Substitutions in a nanobody directed at a putative plant SNARE protein

The target is a putative plant SNARE protein from Mesangiospermae.

Target sequence: MSAELEQIDGEITDIFRALQNGFQKLDKIKDPNRQSKQLEELTGKMRECKRLIKEFDRAIKDEESRNPPEVNKQLNEKKQSMIKELNSYVALRKTYQNSLGNKRVELFDMGTGGSDPVAEDNVQMASGYT

Starting nanobody (VHH), numbered sequentially along the chain: QVQLQESGGGLVQPGGSLRLSCAASGFTFSIYGMSWVRQAPGEGREWVSGISFIDDRTDYADSVKGRFTIARDNVKNTLYLLMDSLKSDDTAVYYCAKSRRMTSSRTLDDLDSWGQGTQVTVSS

Predicted structure:
Amino acid sequence: MSAELEQIDGEITDIFRALQNGFQKLDKIKDPNRQSKQLEELTGKMRECKRLIKEFDRAIKDEESRNPPEVNKQLNEKKQSMIKELNSYVALRKTYQNSLGNKRVELFDMGTGGSDPVAEDNVQMASGYT
Amino acid sequence: QVQLQESGGGLVQPGGSLRLSCAASGFTFSIYGMSWVRQAPGEGREWVSGISFIDDRTDYADSVKGRFTIARDNVKNTLYLLMDSLKSDDTAVYYCAKSRRMTSSRTLDDLDSWGQGTQVTVSS
Repeated sequence: MSAELEQIDGEITDIFRALQNGFQKLDKIKDPNRQSKQLEELTGKMRECKRLIKEFDRAIKDEESRNPPEVNKQLNEKKQSMIKELNSYVALRKTYQNSLGNKRVELFDMGTGGSDPVAEDNVQMASGYT
Repeated sequence: QVQLQESGGGLVQPGGSLRLSCAASGFTFSIYGMSWVRQAPGEGREWVSGISFIDDRTDYADSVKGRFTIARDNVKNTLYLLMDSLKSDDTAVYYCAKSRRMTSSRTLDDLDSWGQGTQVTVSS
């Protein structure tokens, strides 16, 4: 158990709070262009959260031999709760993407090559990442 | 579903003591920071004390430091606040709250689940 794990936990928690607030703001935005830009920002935060969860997992493994087994179990449970929460925001983003896609160019957003920031769907993290 | 249930409040004379309990269920109690927060009549909510999950590190508002003690029992999934040397200014509803973090902080920003509160009244 270390200051590194506590710092990463804090960074991830800050992102989850920003995601919660950002999706609440999204409900109040009527302009599709502003809504799309907000979704881009939230997607970036989800991607950073995914990177930080990977760093949290690495830090658990680096400390594993120095911690009692019960502490390591608790840390892995915390990691799983982070993955679950990130995936809930990934799902929430998809509902807004579908709404915007229906109004804009949803068929071409499923194509290859185009880089629409809200079209990235690889933010989701598999459960059991260890 | 997260549930937090406070108990142990009551009427006490100045200088007296009380022990508050908070029974927790519906989440893995041992992996989250926990806090006590109070609300005096007509006032906003004031963070009182917090405890971190791994090292049981504790922190206290300056107004209660040295008089209050926070503790947790991860086997019973229970958070405690031992209040000594109570003053009339300690009169409030006391809430148990769960943090999203492994640690507690002095702000309410990370508290995502709350109990219904228990009344503490310090009066002669």

All structures and binding effects described here are computed, and none has been measured.

Carrying F53I in CDR2, the binder is predicted to be greatly impaired in binding relative to the starting design, which serves as the initial template. F53 rests against target Q74, whereas the isoleucine candidate cannot be placed reliably on the target. A flat aromatic ring may cover this helical surface better than a smaller, branched side chain. The template keeps F53.

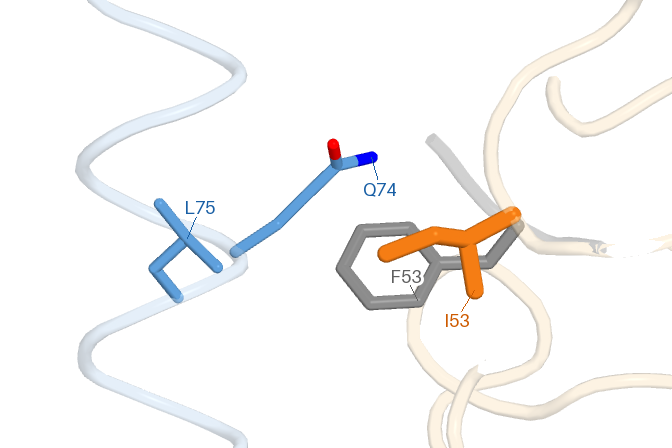
F53I overlaid on the template's pose, with the old side chain in gray, the new one in orange and target Q74 and L75 in blue. Dashes in these pictures mark polar contacts in a single prediction; the description keeps to bonds found in a majority of the models.

Consider M102P in CDR3, which sharply worsens modelled binding. M102 lies against target E6, D9, F56, L75 and K78 and makes a backbone hydrogen bond to D9. With proline, no dependable binding arrangement emerges. Proline lacks methionine's reach, has no amide hydrogen and restricts the backbone, any of which could account for the loss. M102 is retained.

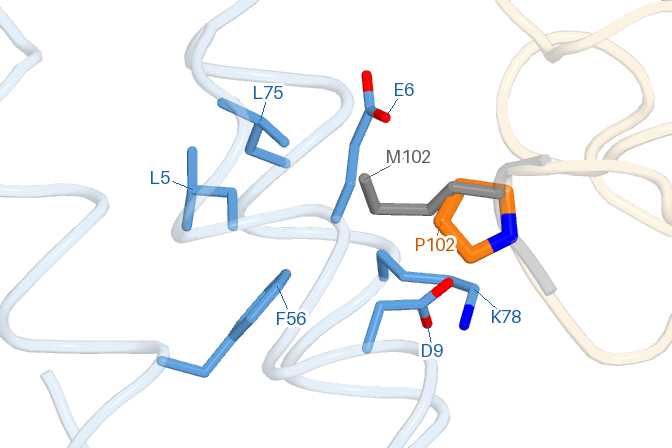
M102P overlaid on the template's pose, among target L5, E6, D9, F56, L75 and K78.

L111F in the binder's CDR3 is expected to raise affinity for the target. Neither leucine nor phenylalanine here touches the target consistently. Elsewhere, binder F53 gains contact with target M1, and binder D55 no longer sits near the similarly charged target E6, although binder D109 loses its backbone hydrogen bond to target R17. The benefit may therefore be indirect, perhaps through the way the loops settle. This candidate becomes the template.

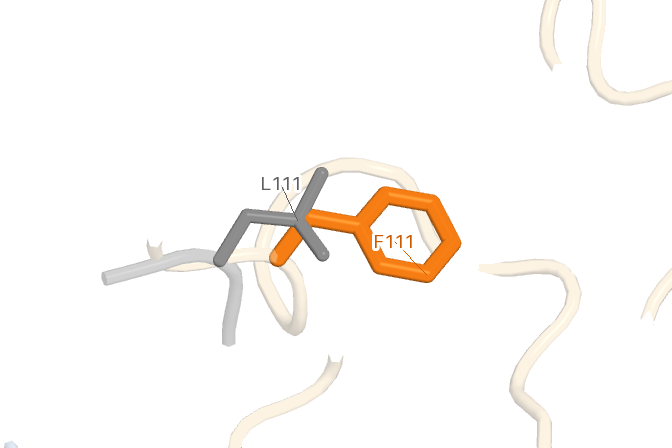
L111F, with no target residue near enough to be drawn.

With R101I in CDR3, the binder is predicted to bind far more weakly than the template. R101 lies across target G10 and T13 and forms a salt bridge with D14, despite the nearby positive charge of target R17. Isoleucine leaves the complex without a well-defined structure. It can neither pair with the aspartate nor extend as far along the helix, so both charge and shape may matter. The substitution is dropped.

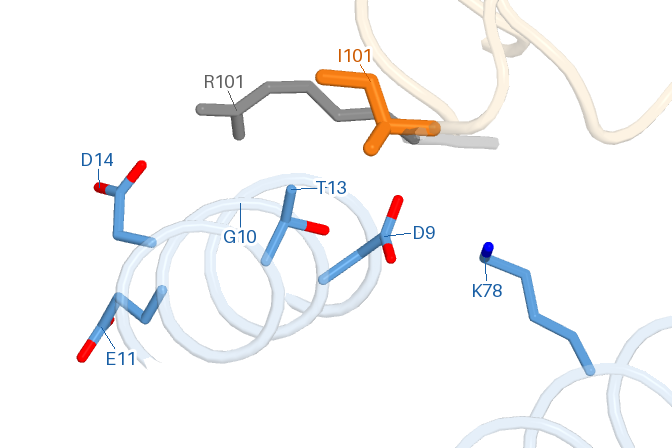
R101I beside target D9, G10, E11, T13, D14 and K78.

Consider R101N together with D109W, a pair that greatly worsens computed binding. In the template, binder R101 pairs with target D14, while binder D109 only grazes target R17. The candidate has no reliable placement. A short, neutral asparagine cannot preserve the salt bridge, but its effect cannot be separated from that of the bulky tryptophan. Neither substitution is kept.

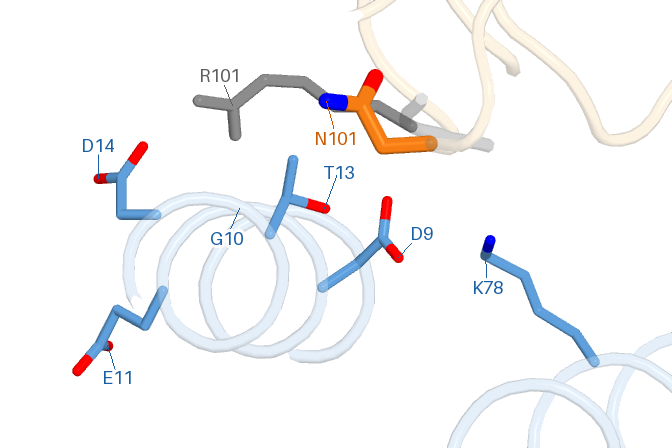
R101N with target D9, G10, E11, T13, D14 and K78.

I54S and S105T in the binder are together expected to raise affinity substantially. I54 in CDR2 touches target M1, whereas serine makes no lasting contact. Position 105 in CDR3 has no steady partner before or after, and binder M102 loses its contact with target F56. These changes do not explain the gain, and neither substitution can be credited alone. Both join L111F in the template.

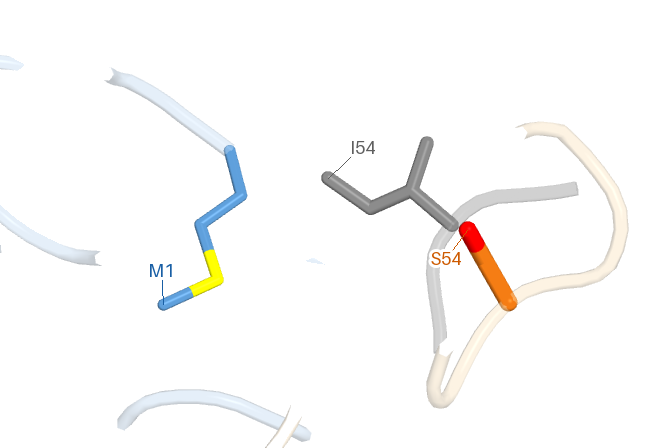
I54S next to target M1.

Carrying Y32W in CDR1, the binder is severely impaired in predicted binding compared with the template. Y32 leans on target K78 and hydrogen-bonds to target S81, while the tryptophan candidate's position on the target is uncertain. Tryptophan is larger and lacks the hydroxyl, which suggests that aromatic character alone is insufficient here. Y32 stays.

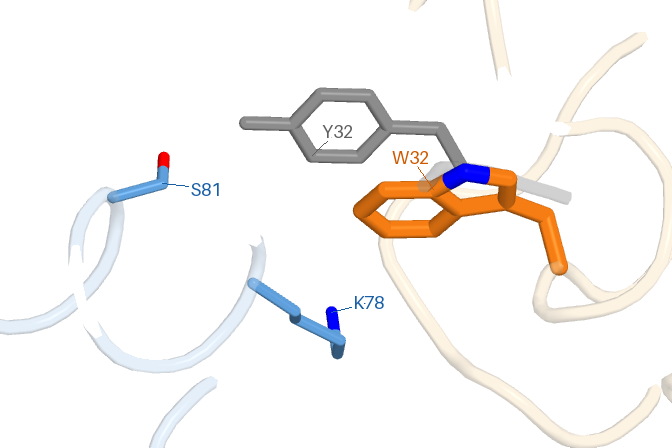
Y32W beside target K78 and S81.

Consider S30H in CDR1, which leaves modelled binding about the same. S30 makes a backbone hydrogen bond to target Q74. Histidine preserves it, adds packing against target Q74 and E77, and hydrogen-bonds to E77. The added contacts bring no clear benefit, possibly because they are offset by the cost of removing water from polar groups. The template keeps serine.

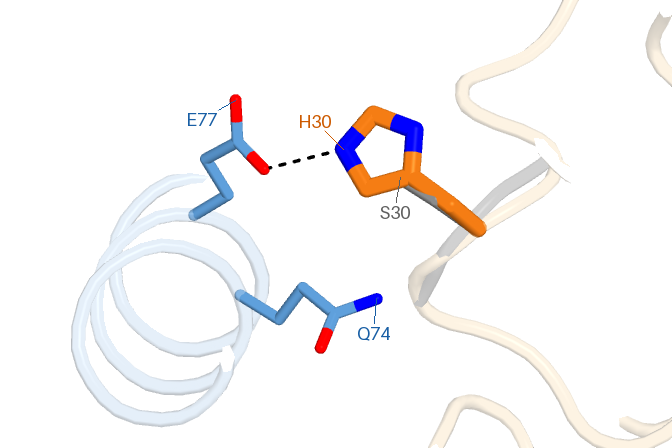
S30H beside target Q74 and E77.

Y32P and R100S in the binder are expected to lower affinity sharply. Proline gives up the contacts of Y32 with target K78 and S81. R100 in CDR3 lies against target T13, hydrogen-bonds to Q20 and makes a backbone hydrogen bond to K78, whereas serine merely brushes K78. The binder also shifts: its I31 trades target E77 and K78 for V71, its S30 loses the backbone bond to target Q74, its T28 meets Q74, and its S54 gains a backbone bond to target E6. These new contacts apparently do not compensate, and the pair is discarded.

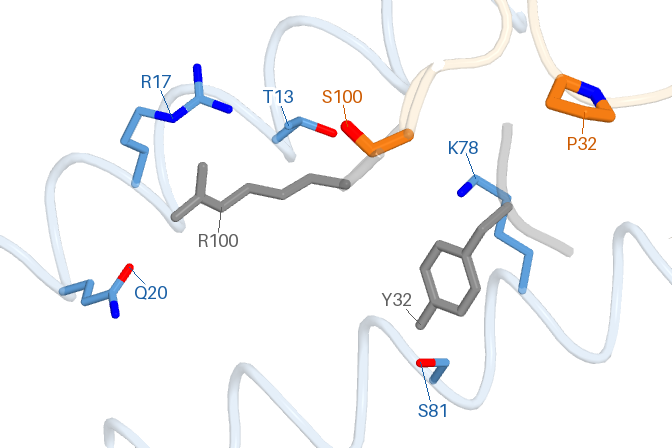
R100S and Y32P with target T13, R17, Q20, K78 and S81.

Bearing R57S and R101Y, the binder is predicted to bind much less well than the template. Binder R57 in CDR2 forms a salt bridge with target E6, as binder R101 does with target D14. With both arginines replaced, no trustworthy complex is obtained. Removing positive charge opposite this acidic helix is a plausible cause, although the contribution of R57S is not isolated. Both arginines remain.

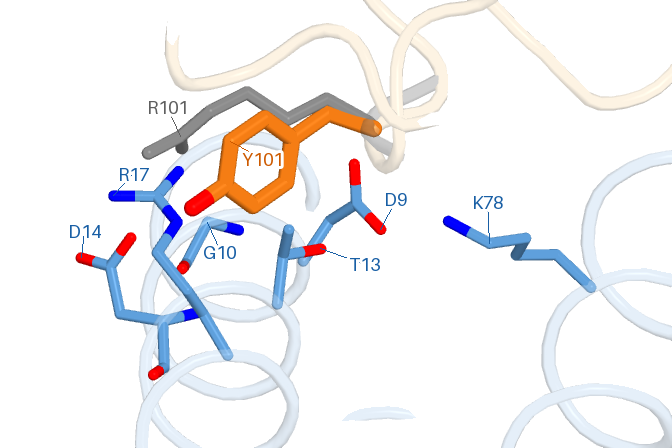
R101Y overlaid on the template's pose, near target D9, G10, T13, D14, R17 and K78.

Consider R100Q with T103E, which together worsen predicted binding by a wide margin. In the template, binder R100 reaches target T13 and Q20, and binder T103 sits against target E6. The candidate finds no convincing fit. Glutamine is shorter than arginine, and glutamate would bring a negative charge beside E6, so either substitution or both could be responsible. The template is unchanged.

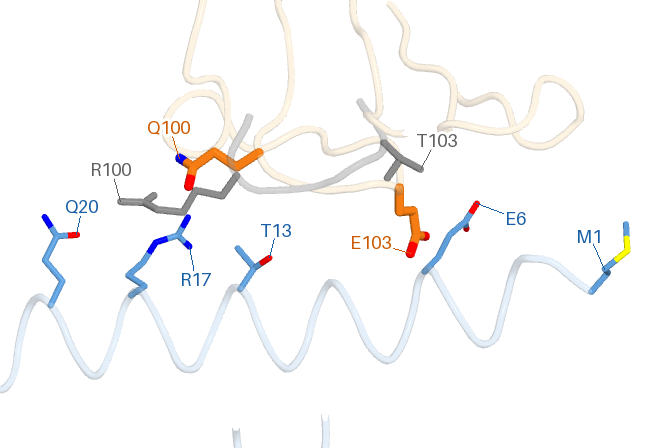
R100Q and T103E with target M1, E6, T13, R17 and Q20.

Y32I in the binder is expected to lower affinity greatly. Isoleucine maintains neither the packing against target K78 nor the hydrogen bond to S81, and the binder moves. Its F53 slides from target M1 to S2, its I31 leaves target E77, and its T28 meets target Q74, while its S30 exchanges the backbone bond to Q74 for another hydrogen bond to that residue. Along with the tryptophan and proline candidates, this suggests that the site suits tyrosine's particular combination of ring and hydroxyl. Y32 is kept.

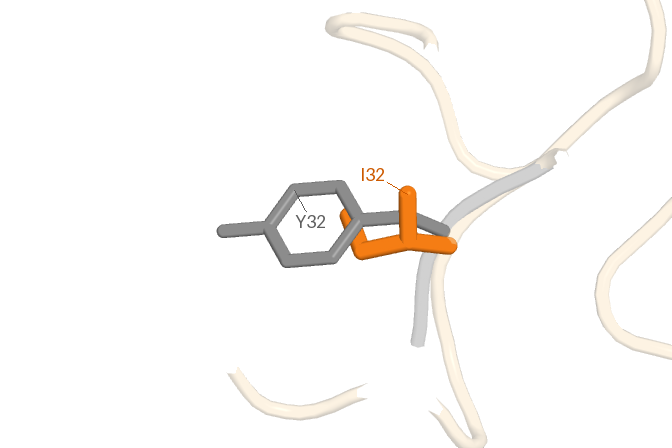
Y32I with the template overlaid on the candidate's pose and no target residue near enough to be drawn.

Carrying M102V, the binder is strongly impaired in computed binding relative to the template. At this stage M102 touches target M1, D9, L75 and K78 and retains its backbone hydrogen bond to D9. The valine candidate cannot be positioned with confidence. Valine is hydrophobic and, unlike proline, has an amide hydrogen, so the likely shortcoming they share is a lack of length and flexibility. Methionine stays.

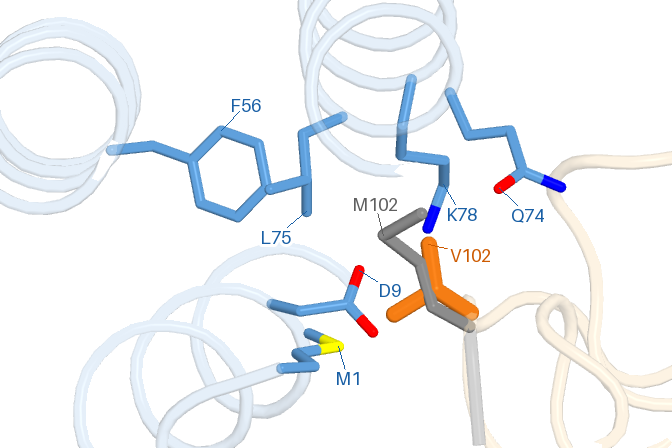
M102V overlaid on the template's pose, among target M1, D9, F56, Q74, L75 and K78.

Consider R100K, which makes modelled binding far worse. The contacts of binder R100 with target T13, Q20 and K78 give way to a poorly defined complex. Because lysine keeps the positive charge, this single substitution points to arginine's longer reach or its flat, hydrogen-bonding guanidinium group. Serine and glutamine in the earlier pairs lack these features too. The template retains R100.

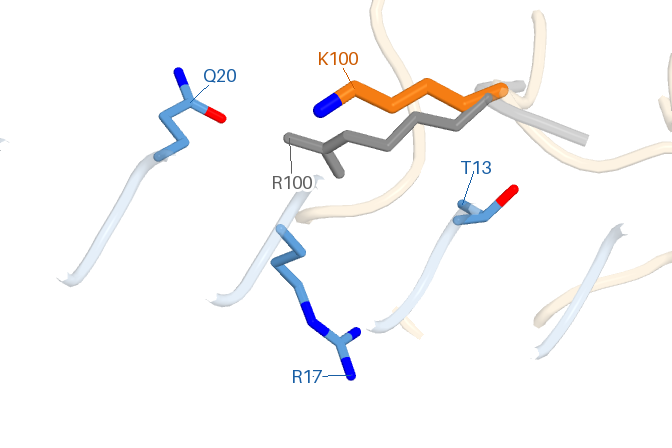
R100K beside target T13, R17 and Q20.

R101K and S104L in the binder are expected to cause a large drop in affinity. Binder R101 covers target G10 and T13 and pairs with D14, whereas binder S104 has no persistent target contact. No reliable arrangement is found for the candidate. Lysine may fail to reproduce arginine's geometry despite its charge, but leucine could also disturb the loop. Neither is carried forward.

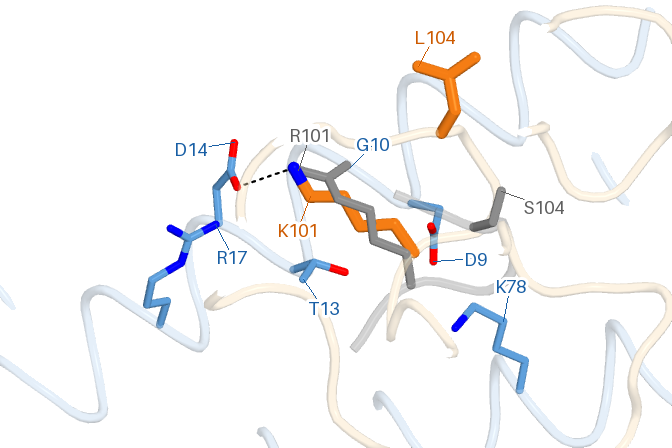
R101K and S104L with target D9, G10, T13, D14, R17 and K78.

With M102W, the binder is predicted to bind far less well than the template. Methionine fits among target M1, D9, L75 and K78, while tryptophan yields no credible placement. Its rigid rings may be too bulky for this space. Taken with proline and valine, the result suggests a need for a slender, flexible side chain rather than hydrophobicity alone. The substitution is not adopted.

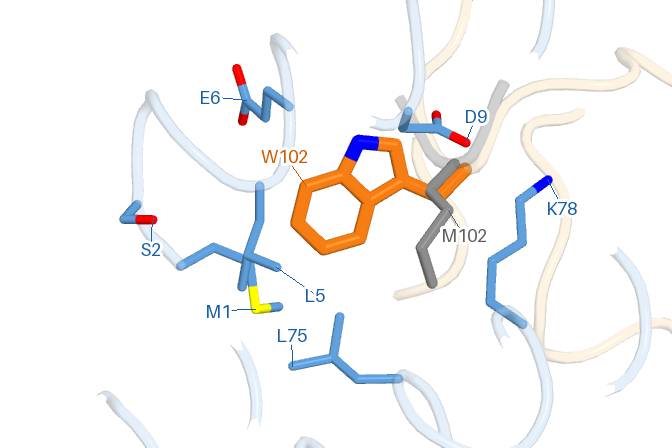
M102W among target M1, S2, L5, E6, D9, L75 and K78.

The best design overall carries I54S, S105T and L111F. It is predicted to bind far better than the starting design, and its interface is modelled with confidence.

Final sequence: QVQLQESGGGLVQPGGSLRLSCAASGFTFSIYGMSWVRQAPGEGREWVSGISFSDDRTDYADSVKGRFTIARDNVKNTLYLLMDSLKSDDTAVYYCAKSRRMTSTRTLDDFDSWGQGTQVTVSS

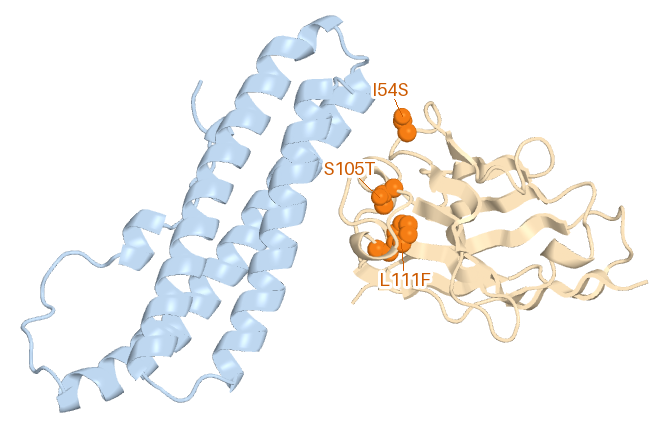
The final complex, with the target in pale blue, the binder in pale orange and the side chains that differ from the start as orange spheres.

Against this target, the predictions favor a binder centered on R100, R101 and M102 in CDR3. Position 100 calls for arginine to reach target T13 and Q20, position 101 for arginine to pair with target D14, and position 102 for a long, unbranched methionine between target D9, L75 and K78. They also favor tyrosine at binder position 32, against target K78 and S81, and phenylalanine at 53, against target M1, V71 and Q74. Supporting contacts, none tested in isolation, come from binder I31 on target Q74, E77 and K78, binder R57 and T103 at target E6, and binder D110, which pairs with target R17 while lying near the similarly charged D14.

The predicted gains come from residues that make no steady target contact in the final design: phenylalanine at binder position 111, and serine at 54 combined with threonine at 105. Position 30 accepts histidine without clear benefit. The predictions argue against exchanging the interface aromatics for isoleucine, enlarging Y32 or M102 to tryptophan, shortening M102, and replacing the CDR3 arginines at 100 and 101, even when, as in R100K, the charge is preserved.